User: The target is 4,4'-diapophytoene synthase from Staphylococcus, an enzyme on the route to the bacterium's golden pigment; the sequence may be only part of it. The binder is an antibody Fv, a heavy and a light variable domain.
Target sequence: MNQLERDYNHCHNIMKEHSKTFSYAFDFLDLKRKKAIWAIYAVCRIIDDSIDKYKDLEQLNGIARDLDVIYSDCDYIQAYQSDAAIMNALSNTLNTYSIPKKPFESLIQYVKEDLVLKEMKN
Starting antibody: VH: DVQLQESGPGLVKPSQSLSLTCSVTGYSISSVYYSSWIRQFPGNKLEWMGYIDYKGKTIFNPSLKSRFSITRDTSKNQFFLKLNSVTTEDTATYYCTRERHRISAMDFWGQGTSVTVSS VL: DIQLTQTTSSLSASLGDRVTISCRASQDIDLYLNWYQQKPDGTVKLLIYYDDNLYSGVPSRFTASGSGRDYSLAISNLEQEDIATYFCQQNYDDAQTFGGGTKLEIK

Here is the predicted structure of the unmutated complex.
Amino acid sequence: MNQLERDYNHCHNIMKEHSKTFSYAFDFLDLKRKKAIWAIYAVCRIIDDSIDKYKDLEQLNGIARDLDVIYSDCDYIQAYQSDAAIMNALSNTLNTYSIPKKPFESLIQYVKEDLVLKEMKN
Amino acid sequence: DVQLQESGPGLVKPSQSLSLTCSVTGYSISSVYYSSWIRQFPGNKLEWMGYIDYKGKTIFNPSLKSRFSITRDTSKNQFFLKLNSVTTEDTATYYCTRERHRISAMDFWGQGTSVTVSS
Amino acid sequence: DIQLTQTTSSLSASLGDRVTISCRASQDIDLYLNWYQQKPDGTVKLLIYYDDNLYSGVPSRFTASGSGRDYSLAISNLEQEDIATYFCQQNYDDAQTFGGGTKLEIK
């Protein structure tokens, strides 16, 4: 099994761990579309986990930086600031599908703003 | 521009070691790329020999594992093939390649260098 | 080892034709199939990666498809520069393998 397949399996496992029912809903799609969904879901999952479990602003900044690298079509990925398997899988997904960056950026910004508002009320 | 160039002896005697150099320009071998060796036998069959990744980890073709090694010199932007105990069956054209992790394919190949193993 | 079989070793076609080159794997390889062009002078170029993705700078008359064990490369509107040998390659396993090649000649 090559590294890219291991990276996509990591994304698939994240999706299955959070919702087996949701994961089964995509079983009818061709393999490329399923893998793309796994990568997209995994990115959204780690952004959401920053709200719910860890409230880690540095993790959010690392995700944002990694997305900037991937979307700039840069081959220089010596050190991701976040989950390397997820970022590798999304990077490969972008070879096939035009996945807009802005929804990810908006979600990150929403999470950052929520953290700032909670700090201000304390 | 990306270029890979093989160099080394064109003739090697049986039981000796084959050593080849790949000189790379246009990118750094310590970046996200894999550095690979491929050979093409008379009759056009291609065989993947192995790669060294950007961290220095190696993966080899199981058929060659004890005879074959890949090393690199990142300061010179070169990587190397060593094949021990050669026989006439190792006569081939040897290519060095760049493999991009992002696409999982070899997107640049050297020109190839012909190596004959003969007494 | 995963064996790749290109049953057609040689093809002859006319300028402007469409040809299809087949590649069959000895097991399912889950779209991890690439296509390479080797010119008569020995120069090798990547055409298609991960089943059907066209590599940058490759003309759109090159297309590919496949699933499971069966993969194909199609070349439309054949041009003189397409005289070459075409190889499939699997990267499903760490032990990568190539097909035997299909030589394309223009009549």
């Amino acid at each position: 099994m090559n590294q890219l397949e291991r990276d996509y399996n990591h994304c698939h496992n994240i999706m299955k761990e959070h919702s087996k029912t949701f994961s089964y809903a995509f079983d009818f799609l061709d393999l490329k579309r399923k893998k793309a969904i796994w990568a997209i879901y995994a990115v959204c999952r780690i952004i959401d986990d920053s709200i719910d479990k860890y409230k880690d602003l540095e993790q959010l900044n690392g995700i944002a930086r990694d997305l900037d690298v991937i979307y700039s079509d840069c081959d220089y990925i010596q050190a991701y600031q976040s989950d390397a398997a997820i970022m590798n899988a999304l990077s490969n997904t972008l070879n096939t599908y035009s996945i807009p960056k802005k929804p990810f950026e908006s979600l990150i910004q929403y999470v950052k703003e929520d953290l700032v508002l909670k700090e201000m009320k304390n | 521009d990306v270029q890979l160039q093989e160099s080394g002896p064109g003739l090697v005697k049986p039981s000796q070691s084959l050593s080849l150099t790949c000189s790379v320009t246009g990118y750094s071998i310590s970046s996200v790329y894999y550095s690979s060796w491929i050979r093409q036998f008379p009759g056009n069959k291609l065989e993947w020999m192995g790669y060294i990744d950007y961290k220095g980890k190696t993966i080899f073709n199981p058929s060659l594992k004890s005879r074959f090694s890949i090393t690199r010199d990142t300061s010179k932007n070169q990587f190397f093939l060593k094949l021990n105990s050669v026989t006439t069956e190792d006569t081939a054209t040897y290519y060095c390649t760049r493999e991009r992790h992002r696409i999982s394919a070899m997107d640049f190949w050297g020109q190839g260098t012909s190596v004959t193993v003969s007494s | 080892d995963i064996q790749l079989t290109q049953t057609t070793s040689s093809l002859s076609a006319s300028l402007g034709d469409r040809v299809t080159i087949s590649c069959r794997a000895s097991q399912d390889i889950d779209l991890y199939l690439n296509w390479y062009q080797q010119k008569p002078d020995g120069t090798v170029k990547l055409l298609i990666y991960y089943d059907d993705n066209l590599y940058s700078g490759v003309p759109s008359r090159f297309t590919a498809s496949g699933s499971g064990r069966d993969y194909s490369l199609a070349i439309s509107n054949l041009e003189q520069e397409d005289i070459a040998t075409y190889f499939c390659q699997q990267n499903y396993d760490d032990a990568q393998t190539f097909g035997g090649g299909t030589k394309l000649e223009i009549k």
Where does it sit, and how does it hold on?

Model: The modelled site combines the start of the target's first helix (Gln3 to Asn9), a helical stretch from Leu31 to Trp38, the loop from Asp73 to Ile77, and a helix from Asn88 to Thr96. It is mostly polar and charged, with acids at Glu5, Asp73 and Asp75, lysines at Lys32 and Lys35, and a few greasy patches. The heavy chain (H:) covers the loop and the later helix, chiefly through H:Tyr33, H:Arg100, H:His101 and H:Arg102. The light chain (L:) covers the first helix and the lysines, through residues such as L:Tyr32, L:Tyr50 and L:Asp52. Numbering runs straight along each chain, not by an antibody scheme. Structures and outcomes alike are computed by a model, and no experiment has confirmed them.

User: First step: evaluate H:Y34F/L:L31N/L:Y50F. H:Tyr34 only grazes target Gln3, L:Leu31 packs against target Leu31 and Lys32, and L:Tyr50 packs on Lys32 and hydrogen-bonds to Lys32 and Lys35. Better binder, worse binder, or equivalent?

Model: Worse binder, by prediction, so the starting design remains the incumbent. None of the new side chains is placed reliably enough to read its contacts. Swapping greasy L:Leu31 for polar asparagine may cost packing, but the three replacements can't be separated here.

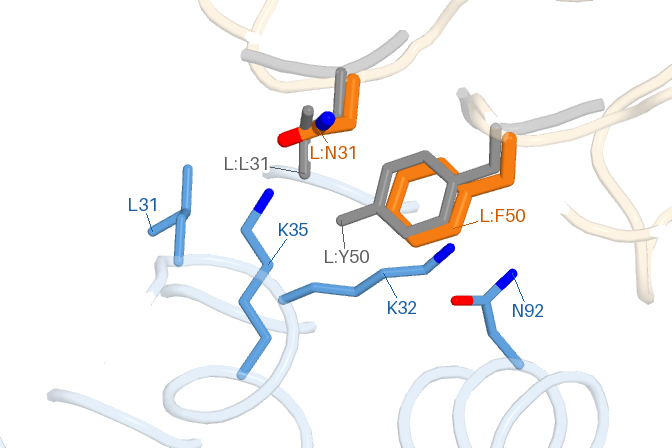
L:Y50F and L:L31N near target Leu31, Lys32, Lys35 and Asn92, with old side chains gray, new ones orange and target residues blue. Here and below, any dashes link polar atoms that lie close in one sampled model; the text counts only contacts that most of the models share.

User: Next, H:R102S. H:Arg102 in CDR-H3 hydrogen-bonds to Ile70, Ser91, Asn92 and Asn95, and packs on Ser91. Can you tell me whether binding gets worse or better?

Model: Most likely neither; the prediction is about level, and the incumbent stays. H:Ser102 keeps only its backbone hydrogen bond to Asn92. Elsewhere, L:Asp94 gains a salt bridge with target Arg6, which may offset some of the loss.

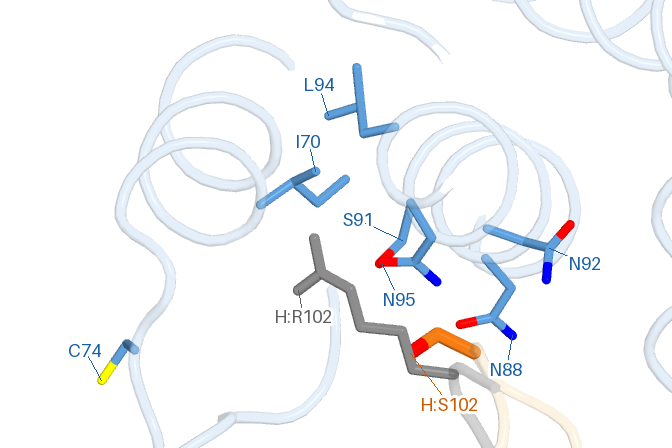
H:R102S beside target Ile70, Ser91, Asn92 and Asn95.

User: Does H:S30R strengthen how the binder holds onto the target? H:Ser30, in CDR-H1, offers a backbone hydrogen bond to Gln78.

Model: No, predicted binding stays roughly where it was, and the replacement is not carried forward. H:Arg30 makes no steady contact with the target, and the old hydrogen bond goes. That bond probably contributes little.

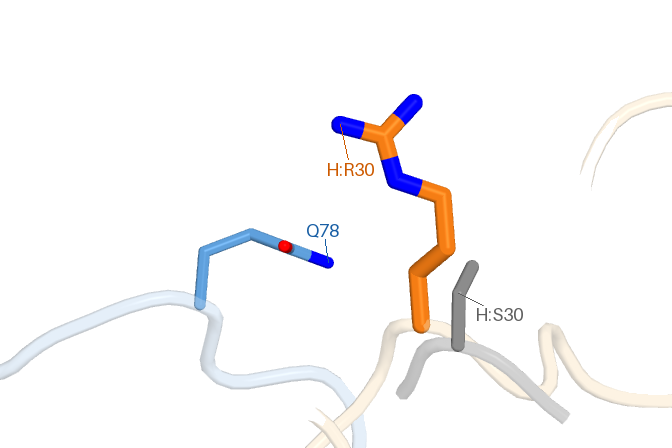
H:S30R and target Gln78.

User: Evaluate L:N53Y, in CDR-L2. L:Asn53 hydrogen-bonds to Lys32 and Thr96. Better, worse, or equivalent?

Model: A worse binder, the model predicts; the incumbent holds. The tyrosine has no dependable modelled position, so its contacts can't be read. A likely reason is size: a small polar side chain that suits Lys32 and Thr96 gives way to a bulky ring.

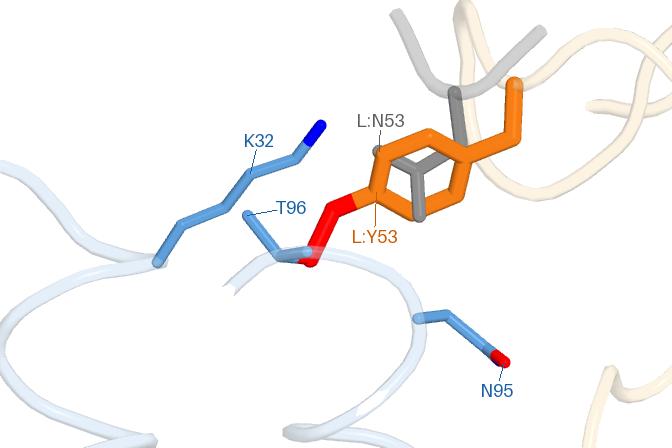
L:N53Y with target Lys32, Asn95 and Thr96.

User: L:Leu31 in CDR-L1 comes up again, this time alone, as L:L31M. It still packs on target Leu31 and Lys32. Does binding get worse or better?

Model: Worse, most likely, so leucine stays. The methionine isn't confidently placed either. Both residues are greasy, so loss of hydrophobic character can't be the explanation; methionine's longer, more flexible chain may simply suit the spot less well.

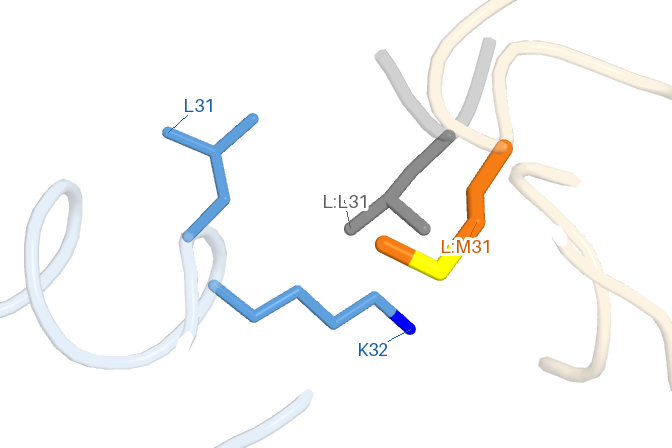
L:L31M facing target Leu31 and Lys32.

User: Does L:Y32W strengthen the hold? L:Tyr32, also in CDR-L1, packs on Asn2, Leu4 and Glu5, and hydrogen-bonds to Glu5 and Lys35.

Model: Yes, predicted binding is far stronger, and L:Y32W becomes part of the new incumbent. L:Trp32 keeps that packing, extends it to target Tyr8, and still hydrogen-bonds to Glu5, though the bond to Lys35 goes. The larger aromatic surface is the likely reason. On the heavy chain, H:Tyr54 now packs on Gln78 and H:His101 on Leu4.

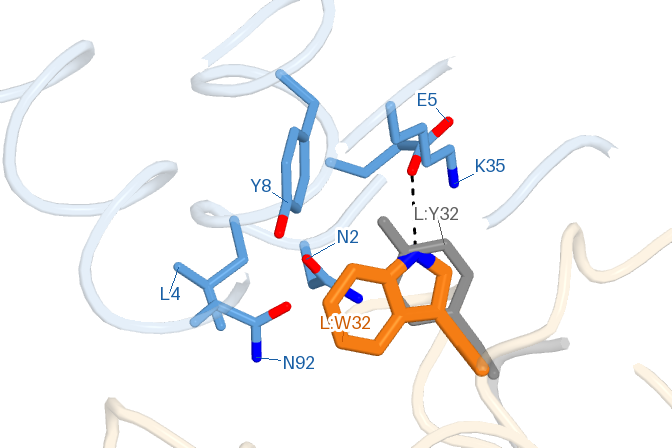
L:Y32W among target Asn2, Leu4, Glu5, Tyr8 and Lys35.

User: Evaluate L:W32I/L:Y49L/L:D51Y. L:Trp32 has the contacts you just described, L:Tyr49 packs on Asn95, and L:Asp51 lies at the edge of Lys32's reach. Better, worse, or equivalent?

Model: A far worse binder, by prediction, and all three are dropped. No new side chain has a trustworthy position. Two aromatic rings that pack on the target are replaced by smaller aliphatic groups, which probably hurts, but the step can't say how much each replacement matters.

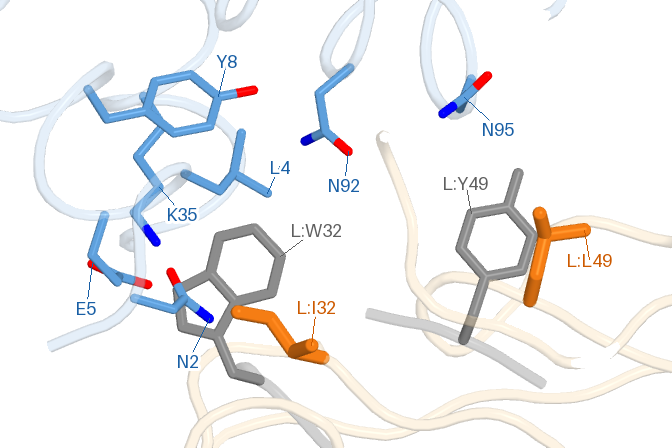
L:W32I and L:Y49L near target Leu4, Glu5, Tyr8 and Asn95.

User: Now H:Y54L/H:R100Y/L:D93L. H:Tyr54 packs on Gln78, H:Arg100 forms a salt bridge with Asp75, and L:Asp93 has only a marginal contact with Met1. Worse or better?

Model: Worse, most likely; the incumbent is unchanged. The new residues make only slight contacts: H:Leu54 with Ile77, H:Tyr100 with Asp75, L:Leu93 with Met1. H:Arg102 also loses its salt bridge with Asp73, though it gains packing on Ile77. Removing a positive charge beside Asp75 is a plausible cause, but the replacements arrive together.

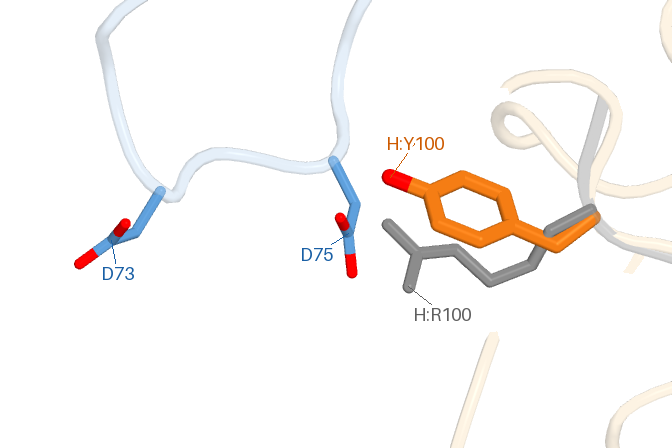
H:R100Y opposite target Asp73 and Asp75.

User: Does H:R100Q/H:I103T/L:D94R strengthen the hold? H:Arg100 has its salt bridge with Asp75, H:Ile103 lightly touches Asn92 and Asn95, and L:Asp94 does the same with Met1 and Asn2.

Model: No, predicted binding gets far weaker, and nothing is kept. None of the three new side chains can be placed with confidence. Glutamine is polar but uncharged, so it cannot replace the salt bridge to Asp75. That may be part of the loss, with the other two replacements equally open to blame.

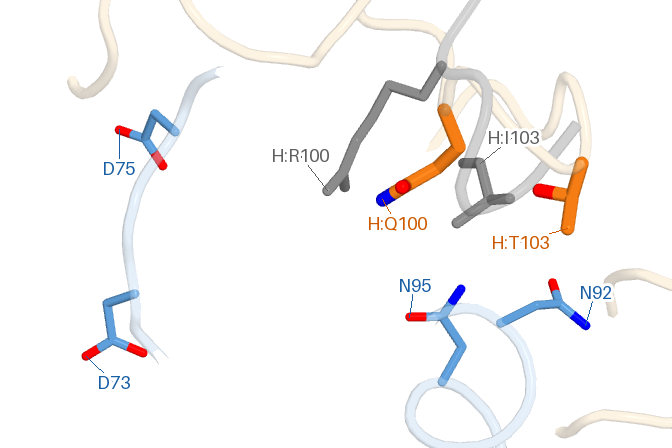
H:I103T and H:R100Q near target Asp73, Asp75, Asn92 and Asn95.

User: Evaluate H:V32G/H:I103L/L:I29V. H:Val32 packs on Asp75 and Ile77, H:Ile103 lightly touches Asn92 and Asn95, and L:Ile29 has no steady target contact. Better, worse, or equivalent?

Model: A better binder, by prediction, and all three join the incumbent. The contacts don't explain why: H:Gly32 touches the loop only weakly, H:Leu103 does much what isoleucine did, and L:Val29 still makes no steady contact. The gain belongs to the group, not to any one member.

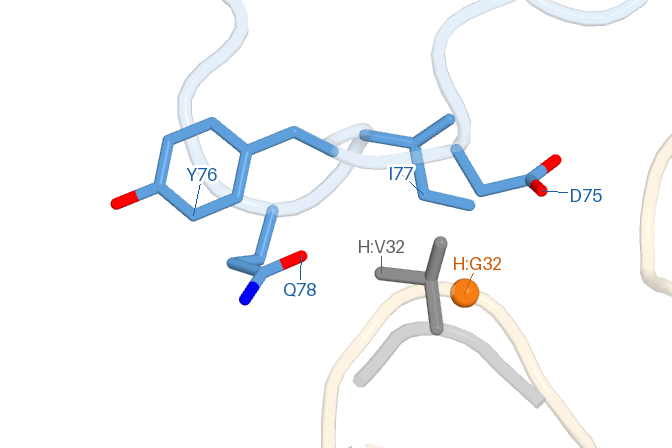
H:V32G by target Asp75, Tyr76, Ile77 and Gln78.

User: So H:Leu103 sits in CDR-H3, just brushing Asn92 and Asn95. With H:L103Y, does binding get worse or better?

Model: Worse, most likely, so leucine remains. Yet H:Tyr103 packs on Asn95, and H:Arg102 gains a hydrogen bond there, while L:Asp30 loses a backbone hydrogen bond to Lys35. These changes don't clearly account for the result; more contact at one residue needn't mean a better interface.

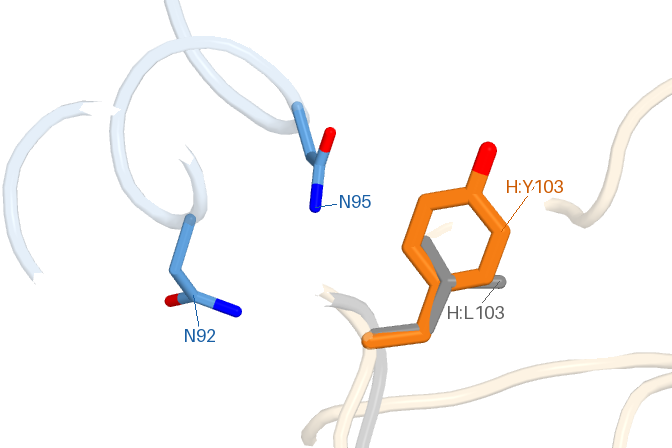
H:L103Y against target Asn92 and Asn95.

User: Does H:Y54F strengthen the hold? H:Tyr54, in CDR-H2, packs on Ile77 and Gln78.

Model: No, predicted binding stays about the same, and tyrosine is retained. H:Phe54 still packs on Ile77 but no longer on Gln78. The aromatic ring remains, so the hydroxyl group is probably of little importance here.

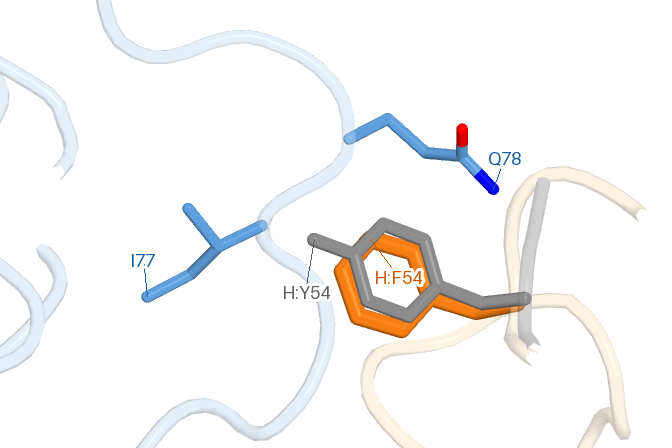
H:Y54F over target Ile77 and Gln78.

User: Evaluate L:D30R. L:Asp30, in CDR-L1, packs on target Leu31 and has a backbone hydrogen bond to Lys35, but its negative charge lies close to Glu5. Better, worse, or equivalent?

Model: A better binder, the model predicts, and L:D30R is carried forward. L:Arg30 forms a salt bridge with Glu5 and packs on it, while keeping the packing on Leu31 and the backbone bond. Turning a repulsion into an attraction is the likely reason, even though the arginine also sits near like-charged Lys35.

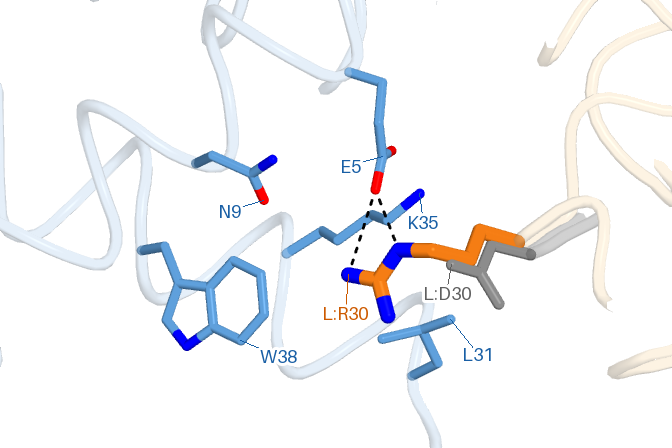
L:D30R around target Glu5, Leu31 and Lys35.

User: With H:S31R, does binding get worse or better? H:Ser31, in CDR-H1, has only a slight contact with Tyr76.

Model: Most likely neither, so the incumbent keeps serine. H:Arg31 does pack on target Tyr76, but the prediction barely responds. The extra contact is probably worth little at this edge of the loop.

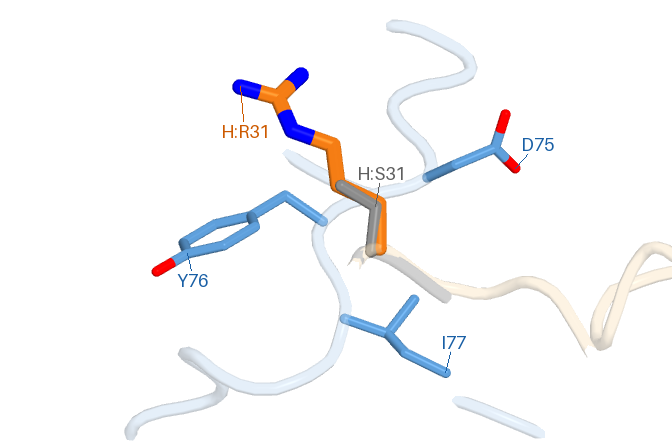
H:S31R next to target Asp75, Tyr76 and Ile77.

User: Does L:W32D strengthen the hold? L:Trp32 packs on Asn2, Leu4, Glu5 and Tyr8, and hydrogen-bonds to Glu5.

Model: No, predicted binding gets weaker, and tryptophan stays. L:Asp32 hydrogen-bonds to Asn2 and still packs on Glu5, but brings a negative charge close to that acid. L:Arg30 loses its salt bridge with Glu5 as well. Lost aromatic surface and added repulsion probably both count, despite new contacts from L:Tyr50 to Leu4, Glu5 and Lys35.

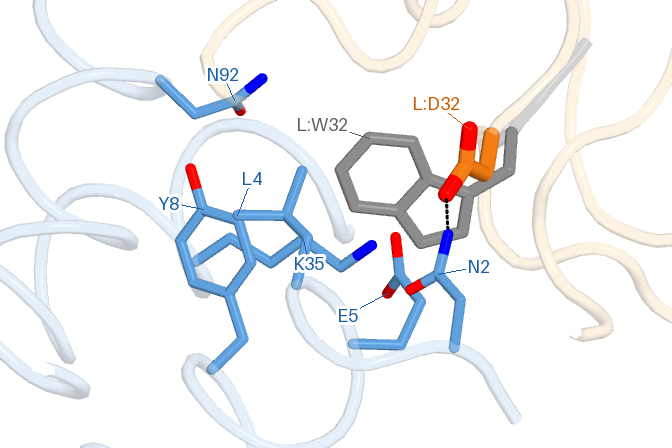
L:W32D near target Asn2, Leu4, Glu5 and Tyr8.

User: Evaluate L:D93I. L:Asp93, in CDR-L3, just reaches Met1. Better, worse, or equivalent?

Model: Equivalent, by prediction, so aspartate remains. L:Ile93 has no steady target contact, while H:Ser104 gains a hydrogen bond to Asn2. With so little contact at this position before or after, a flat result is unsurprising.

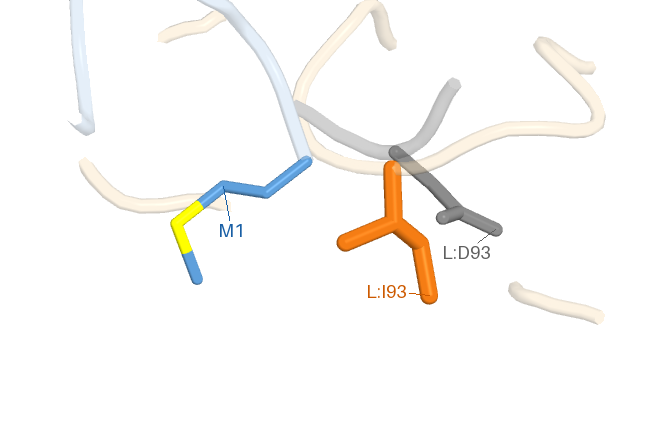
L:D93I and target Met1.

User: Which design stands at the end, and what does this target want from a binder?

Model: The overall best carries H:V32G, H:I103L, L:I29V, L:D30R and L:Y32W, and is predicted to bind far better than the start.
Final antibody: VH: DVQLQESGPGLVKPSQSLSLTCSVTGYSISSGYYSSWIRQFPGNKLEWMGYIDYKGKTIFNPSLKSRFSITRDTSKNQFFLKLNSVTTEDTATYYCTRERHRLSAMDFWGQGTSVTVSS VL: DIQLTQTTSSLSASLGDRVTISCRASQDVRLWLNWYQQKPDGTVKLLIYYDDNLYSGVPSRFTASGSGRDYSLAISNLEQEDIATYFCQQNYDDAQTFGGGTKLEIK

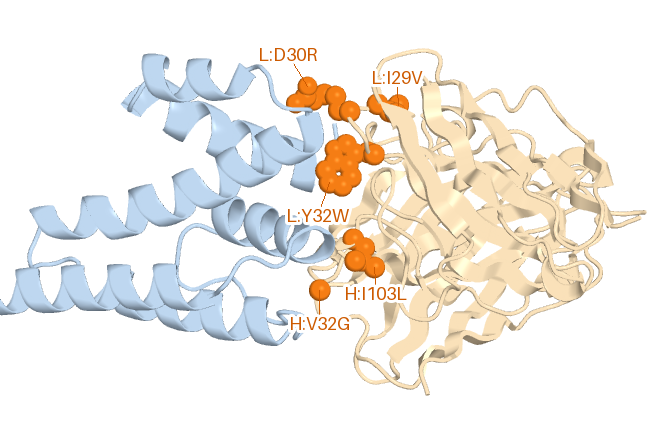
The whole final complex, target pale blue and binder pale orange, with side chains that differ from the start as orange spheres.

Model: The predictions favor a large aromatic at L:32, over Asn2, Leu4, Glu5 and Tyr8: tryptophan beats tyrosine, aspartate is worse, and isoleucine appears only in a group that fares far worse. Beside it, L:30 favors a positive charge facing Glu5. L:31 favors leucine over methionine, and L:53 favors small, polar asparagine over tyrosine.

On the heavy chain, arginine at H:100 suits the acids Asp73 and Asp75. Both steps that remove it are predicted to be worse, but always with other replacements. H:103 favors leucine over tyrosine, for reasons the contacts leave unclear. H:Tyr33, H:His101, L:Asp52 and L:Tyr92 also make contacts in the final model, but no step tests them.

Some positions look tolerant: H:30, H:31 and L:93 accept the single replacements tried, and H:54 accepts phenylalanine. H:102 accepts serine in the starting design, despite arginine's many contacts, though that isn't retested later. What to avoid, on these predictions, is negative charge near Glu5, loss of the aromatic at L:32, and the assumption that every added contact helps.